The starting design is a nanobody against a Methanothrix protein annotated as part of a plasmid stabilization system. All structures and effects here are predictions, with no measured binding data behind them.

Target sequence: MTYTLIILPRAQKYLDELGEDDIKKIGSGIEELKKNPYRSRPLVDIKKLRGFRSPPMYRLRVGRHRLRYFGIGCGIISLRRPKERYT

Starting nanobody: EVQLQASGGGLVQAGGSLRLSCAASGSTYRINRMAWYRQSPGKERELVAKSRKTTKTYADSVKGRFTISNDAAKNTVDLQMNSLKPEDTAVYYCNAFVYRVTSESFPTLDVWGQGTQVTVSS

Predicted complex (target, then binder):
């Protein structure tokens, strides 16, 4: 199964602000999403977000970064700006 | 597919100045960070200066004498070298960390330019 990645402009701007190590970690996490964007597994910390049902929304955690996304139809993943100011 | 072109090296008397320039070309990659390294014969390549956004870092041996600057619109990074000493003699290398997000991958790459010789004579 092949998933297409779409990065929204706000998420792109967020990526542009990150240091080298964070870029590498987020890149690795996103590569894992393309294999299965729904199943949480060792080293791939995925959570289905409450209150989103059409379509469901998910969050990938990479260190302090949280990438939110949802699938529309088969094989499409759309990423949104991570929640940076969560306490 | 990313190419870095360094220029501005040469021979200069101690106490003199040189300005190195590095231009990135042919790239669909986004540049995260650019840097200058140098290598003297028999020694390991060492970081001289790096620039990411507004943050700049320098080796202790060049602080106060060298200044890194970048122009994001032109994808260039320059190294202004003042008060040069014979110990600054080395091949200077431009370096960039780049990444790209496509519909199919998230590649990252550490890219190196060709070296440019800087020789400081007494």

Numbering runs sequentially along each chain rather than following an antibody scheme. CDR1 and CDR2 meet an acidic patch: Arg30, Arg33 and Lys53 form salt bridges with the target's Asp16, Glu20 and Glu17, respectively, while Asn32 and Arg52 hydrogen-bond to nearby target backbone. CDR3 lays Phe97, Tyr99 and Phe106 against the target's helices around Ile23, and reaches a target strand through Val101 and Ser103.

Each trial mutates the template, meaning the best nanobody so far.

## Trial 1: Ser105

The mutation is serine 105 to glycine, where the serine only grazes the target's Glu31 and Lys34. It confers improved predicted binding and becomes the template.

Gly105 brushes the same residues plus the target's Leu5, and Asn32 gains a hydrogen bond to the backbone of the target's Glu20. With so little direct contact, glycine's conformational freedom may be helping CDR3 settle.

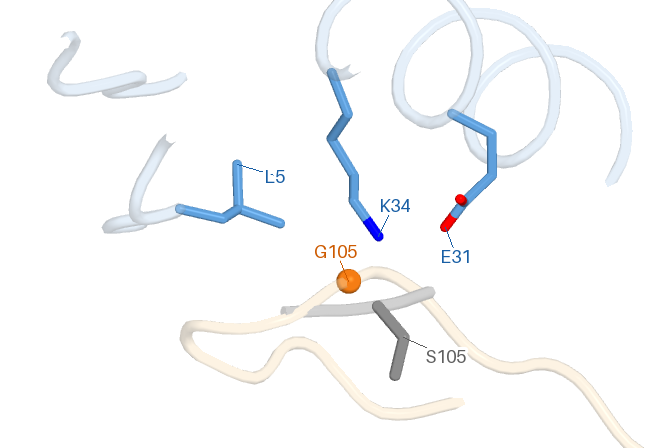
Serine 105 to glycine near the target's Leu5, Glu31 and Lys34, with the old side chain gray, the new one orange and target residues blue. These views use one predicted model apiece and draw its polar contacts as dashes; the text follows the consensus of the predictions, so the two can differ.

## Trial 2: Phe97

Phenylalanine 97 to tryptophan enlarges a ring resting on the target's Glu20, Ile23 and Lys24. The predicted result is a loss relative to the template.

Trp97 touches the same residues, but Asn32 loses its new hydrogen bond and Phe106 loses its backbone bond to the target's Glu31. In this setting, the bulkier ring may nudge the loops out of place.

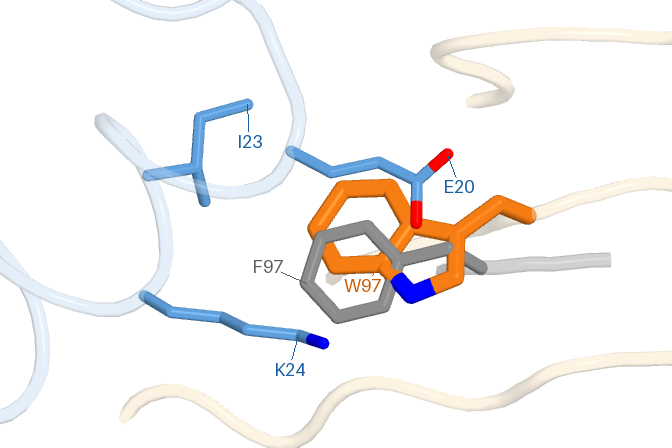
Phenylalanine 97 to tryptophan beside the target's Glu20, Ile23 and Lys24.

## Trial 3: Lys56

Lysine 56 to arginine changes a CDR2 residue with no lasting target contact. If it goes ahead, the template is expected to be roughly matched, so Lys56 stays.

The arginine finds no partner either, and exchanging positive charges away from the interface probably matters little.

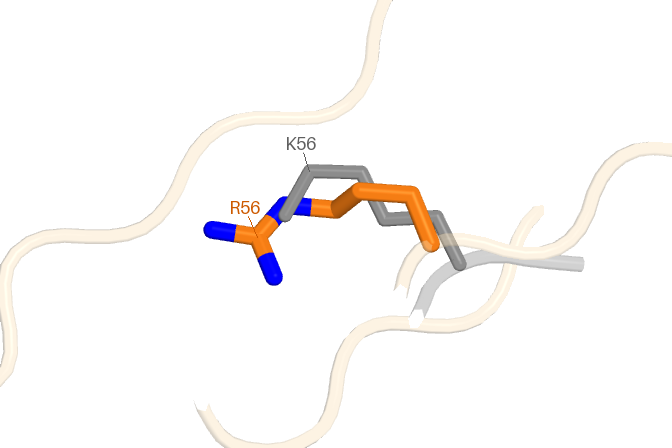
Lysine 56 to arginine, with no target residue close enough to draw.

## Trial 4: Phe97 and Pro107

Phenylalanine 97 to tryptophan is paired with proline 107 to arginine. Phe97 lies on the target's Glu20, Ile23 and Lys24, while Pro107 has no steady partner. The pair improves predicted binding, and both enter the template.

Trp97 now also hydrogen-bonds to the target's Glu20, though Asn32 loses its bond there. Phe106 shifts from the target's Leu15 and Ile30 toward Lys24 and Glu31, and Val101 picks up that Ile30. Arg107 makes no steady contact. Since tryptophan alone fares worse, replacing the rigid proline plausibly lets the loop accommodate it.

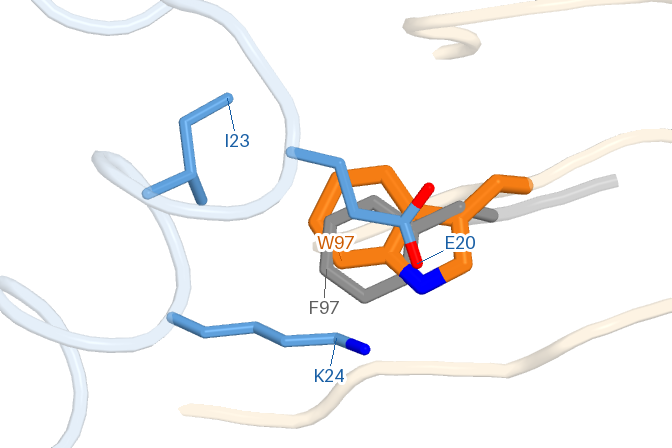
Phenylalanine 97 to tryptophan with the target's Glu20, Ile23 and Lys24.

## Trial 5: Arg52 and Trp97

The mutations are arginine 52 to threonine and tryptophan 97 to tyrosine. Arg52 hydrogen-bonds to the backbone of the target's Glu17 and Leu18 and leans on Gly19; Trp97 covers the target's Glu20, Ile23 and Lys24. Modelled binding falls below the template's.

Thr52 loses those contacts, probably being too short. Tyr97 lacks the hydrogen bond to the target's Glu20 and the contact with Lys24. Either mutation could be responsible.

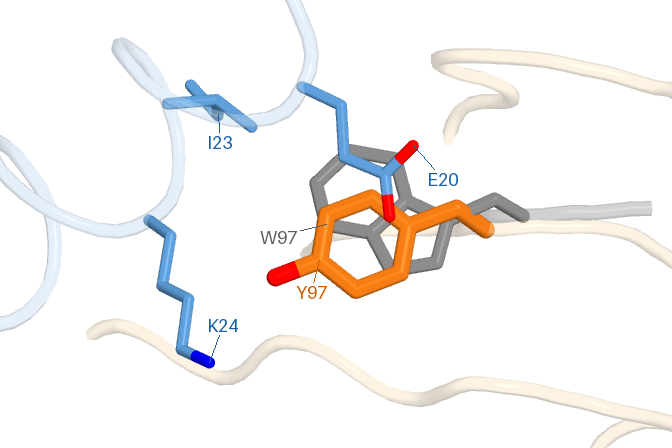
Tryptophan 97 to tyrosine near the target's Glu20, Ile23 and Lys24.

## Trial 6: Trp97 and Ser103

Tryptophan 97 to phenylalanine, over the target's Glu20, Ile23 and Lys24, comes with serine 103 to proline, whose backbone bonds to that of the target's Leu5. The variant is expected to about equal the template, which is kept.

Phe97 retains the packing without the hydrogen bond. Pro103 keeps the backbone bond, presumably through its carbonyl, since proline has no amide hydrogen. Opposing effects could be cancelling here.

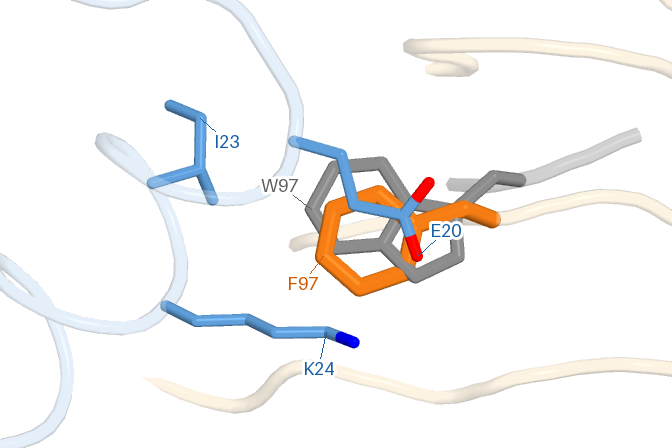
Tryptophan 97 to phenylalanine against the target's Glu20, Ile23 and Lys24.

## Trial 7: Arg30

Arginine 30 to asparagine replaces a side chain that lies against the target's Gln12 and Asp16 and salt-bridges the latter. Predicted binding is diminished.

Asn30 hardly reaches the target's Asp16, and its neighbours rearrange: Arg52 takes over Arg33's salt bridge to the target's Glu20, and Asn32 loses its bond to the target's Leu18. Arginine's length and charge seem to anchor this edge.

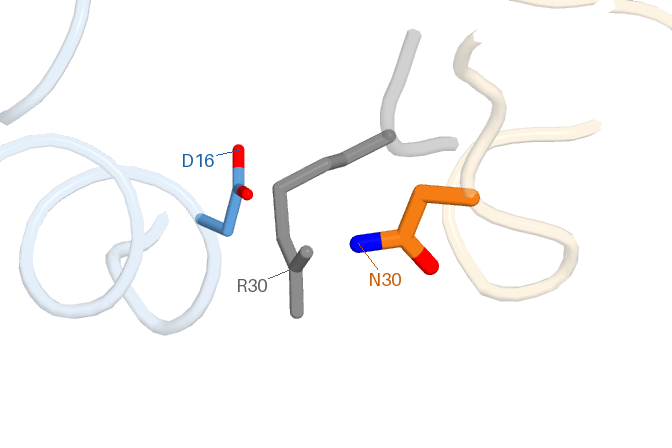
Arginine 30 to asparagine near the target's Asp16, with the old binder laid onto the new pose.

## Trial 8: Arg30 and Arg52

Arginine 30 to phenylalanine and arginine 52 to glutamate alter the partners of the target's Gln12 and Asp16 and of its Glu17 to Gly19 stretch. The computed result is a large loss.

No reliable binding arrangement emerges, so new contacts cannot be read. Removing two positive charges and adding a negative one beside an acidic patch is a likely cause.

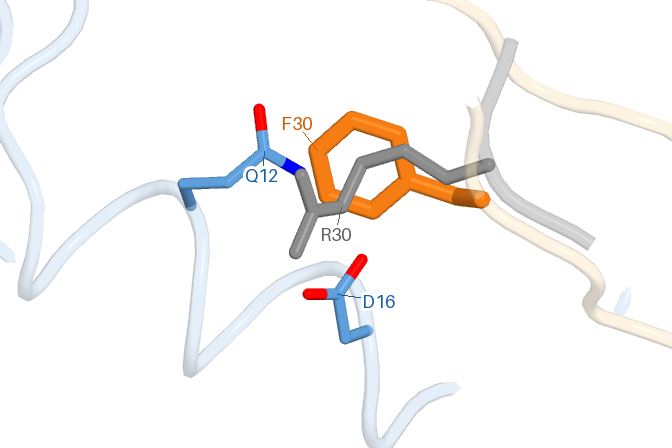
Arginine 30 to phenylalanine near the target's Gln12 and Asp16, with the variant laid onto the earlier design's pose.

## Trial 9: Phe106

Phenylalanine 106 to glutamate changes the ring lying across the target's Ile23, Lys24, Gly27 and Glu31. With it, the template is predicted to be much the better binder.

The variant has no dependable placement. Glycine leaves room on a helix for a flat ring, whereas a carboxylate there would likely be partly buried and repelled by the target's Glu31.

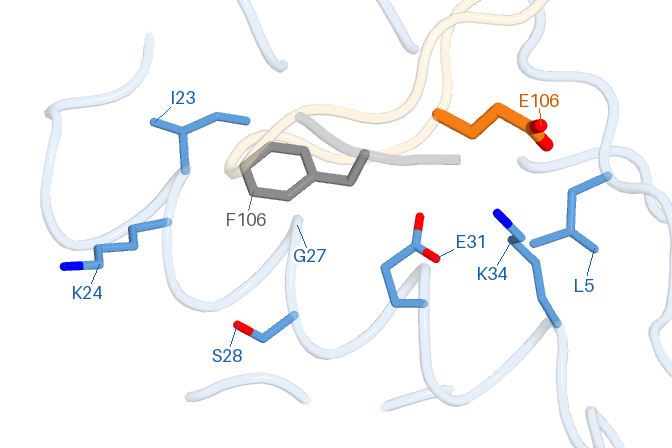
Phenylalanine 106 to glutamate among target residues including Ile23, Lys24, Gly27 and Glu31.

## Trial 10: Asn32, Arg52 and Phe106

This trial combines asparagine 32 to arginine, arginine 52 to methionine and phenylalanine 106 to leucine. Asn32 and Arg52 both bond to the backbone of the target's Leu18, and Phe106 covers the helix around its Gly27. Predicted binding drops sharply.

Arg32 moves to the target's Asp16 and Ile23, while Met52 holds nothing steadily. Leu106 touches the target's Leu15, Ile23, Gly27 and Ile30 but loses the backbone bond to Glu31. The missing hydrogen bonds may explain the drop, though no single mutation can be blamed.

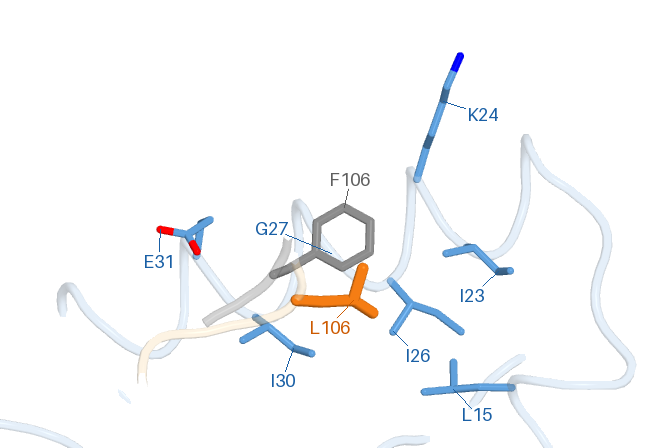
Phenylalanine 106 to leucine among target residues including Leu15, Ile23, Gly27 and Ile30.

## Trial 11: Arg33, Val98 and Leu109

Arginine 33 to tyrosine comes with valine 98 to alanine and leucine 109 to alanine. Only Arg33 has a steady contact, its salt bridge to the target's Glu20. The modelled result is a gain, and all three join the template.

Tyr33 hydrogen-bonds to that glutamate and rests against it. Neither alanine engages the target, though smaller side chains could change how CDR3 folds. This trial cannot divide the credit.

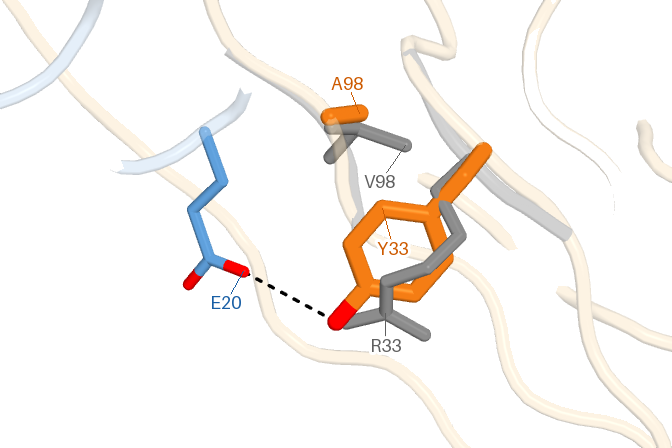
Arginine 33 to tyrosine and valine 98 to alanine, with the target's Glu20.

## Trial 12: Trp97

Tryptophan 97 to phenylalanine is tried alone, at the ring covering the target's Glu20, Ile23 and Lys24. The template is expected to remain the better binder.

Phe97 keeps those partners, but Phe106 slips from the target's Lys24 toward Ile30. With the loop as it now stands, the larger ring may help position Phe106, although the same slip in trial 6 comes without a net penalty.

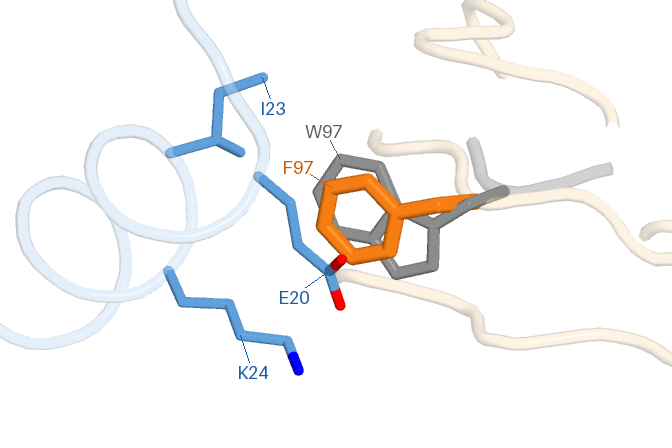
Tryptophan 97 to phenylalanine beside the target's Glu20, Ile23 and Lys24.

## Trial 13: Arg30, Val101 and Phe106

The mutations are arginine 30 to glutamine, valine 101 to lysine and phenylalanine 106 to glutamine. The old residues contact the target's Gln12 and Asp16, its Ile7, and its helix around Gly27, respectively. Predicted binding is greatly diminished.

The model cannot place this variant with confidence. Losing a salt bridge while making two hydrophobic contact residues polar probably removes too much at once.

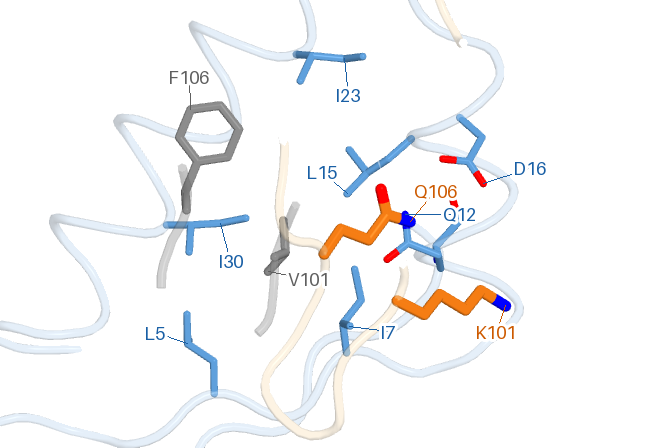
Phenylalanine 106 to glutamine and valine 101 to lysine near target residues including Ile7, Ile23 and Ile30, with the variant laid onto the earlier design's pose.

## Trial 14: Arg30, Tyr33 and Gly105

Arginine 30 to histidine and tyrosine 33 to histidine accompany glycine 105 to arginine. Arg30 pairs with the target's Asp16, Tyr33 with its Glu20, and Gly105 skims its Leu5, Glu31 and Lys34. The computed outcome is a large loss.

His30 touches only the target's Gln12, His33 meets its Glu20 without a hydrogen bond, and Arg105 remains peripheral. Weaker hold on both acids is a plausible reason, and losing glycine's flexibility may add to it.

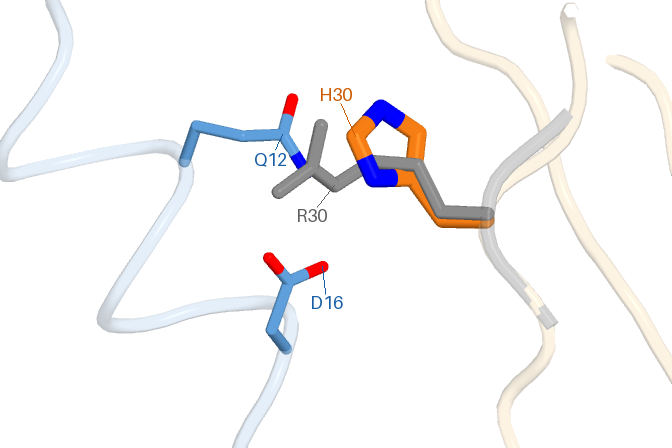
Arginine 30 to histidine near the target's Gln12 and Asp16.

## Trial 15: Arg52, Val101 and Ser103

Here the mutations are arginine 52 to lysine, valine 101 to tryptophan and serine 103 to lysine. The originals hold the target's Glu17 to Gly19 stretch, its Ile7 and its Leu5 backbone, respectively. The template is predicted to bind better.

Lys52 still bonds to target backbone, and Trp101 spreads over the target's Leu5, Ile7, Gly27 and Ile30. However, Lys103 trades the Leu5 bond for one to the target's Lys34, and Arg30, Tyr33 and Tyr99 each lose some packing. The big ring may gain its contacts by displacing the rest.

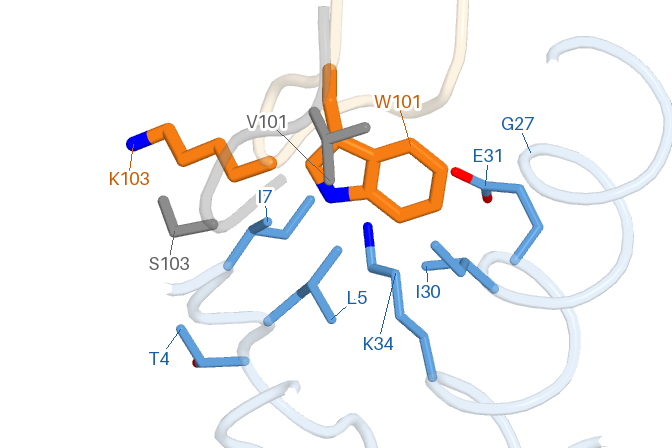
Valine 101 to tryptophan and serine 103 to lysine among target residues including Leu5, Ile7, Ile30 and Lys34.

## Trial 16: Trp97

Tryptophan 97 to tyrosine is the sole mutation, again over the target's Glu20, Ile23 and Lys24. It confers far weaker predicted binding.

Tyr97 retains only the target's Glu20, and Arg52 loses its bond to the target's Leu18. A new salt bridge from Arg107 to the target's Glu31 does not compensate. Since phenylalanine keeps all three partners, the hydroxyl is probably a poor fit.

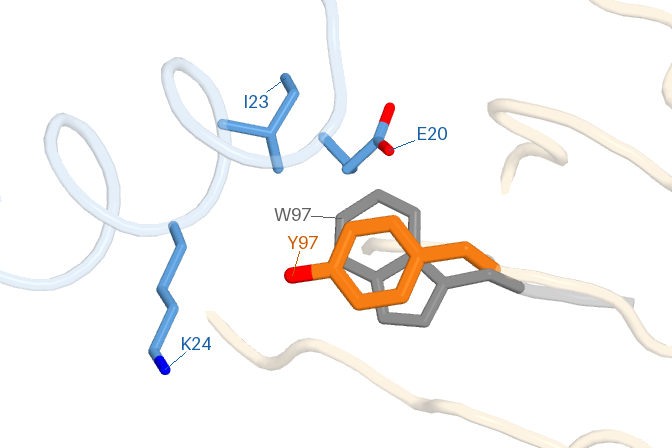
Tryptophan 97 to tyrosine with the target's Glu20, Ile23 and Lys24.

## Trial 17: Tyr33

Tyrosine 33 to arginine reverts the residue that hydrogen-bonds to and lies against the target's Glu20. Modelled binding is about level with the template, so Tyr33 stays.

The salt bridge returns, and apparently either interaction serves. This suggests that the gain in trial 11 owes more to one or both alanines, which the contacts do not explain.

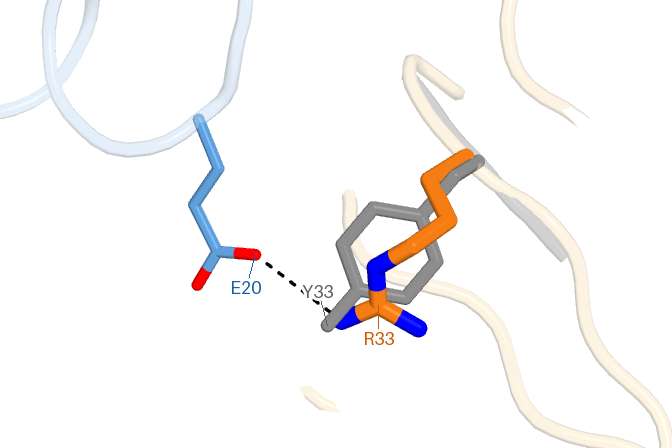
Tyrosine 33 to arginine beside the target's Glu20.

## The final design and the target's preferences

The best design comes from trial 11 and carries Tyr33, Trp97, Ala98, Gly105, Arg107 and Ala109. It is predicted to bind far better than the start, with moderate confidence in the interface.

Final nanobody: EVQLQASGGGLVQAGGSLRLSCAASGSTYRINYMAWYRQSPGKERELVAKSRKTTKTYADSVKGRFTISNDAAKNTVDLQMNSLKPEDTAVYYCNAWAYRVTSEGFRTADVWGQGTQVTVSS

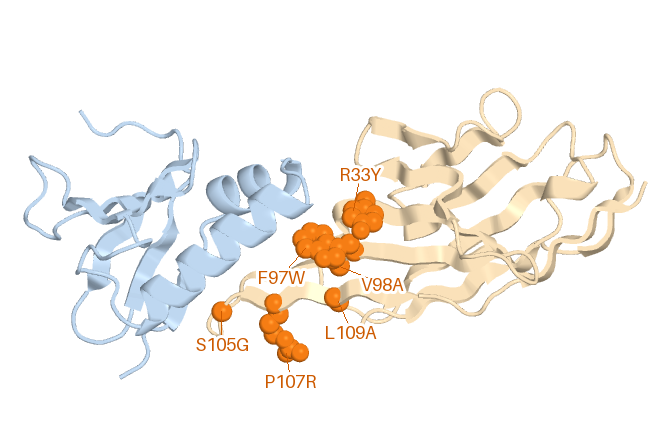
The final complex, with the target pale blue, the binder pale orange and side chains that differ from the start as orange spheres.

At the target's acidic patch, the predictions favor long, positive side chains: Arg30 for Asp16, and Arg52 for the Glu17 and Leu18 backbone, although position 52 is only changed in combinations. Either tyrosine or arginine at binder position 33 suits the target's Glu20.

Around the target's Ile23 and Gly27, they favor aromatics: Phe106, and Trp97 once position 107 is arginine. Tyr99 bridges the polar and hydrophobic patches but is never varied. Every improved design keeps Val101 against the target's Ile7 and the backbone bond from position 103 to its Leu5, and each gain includes replacing a CDR3 residue with little or no target contact.

The predictions argue against shortening or neutralizing Arg30, putting tyrosine at 97 or a negative charge at 106, and giving up established hydrogen bonds for extra bulk.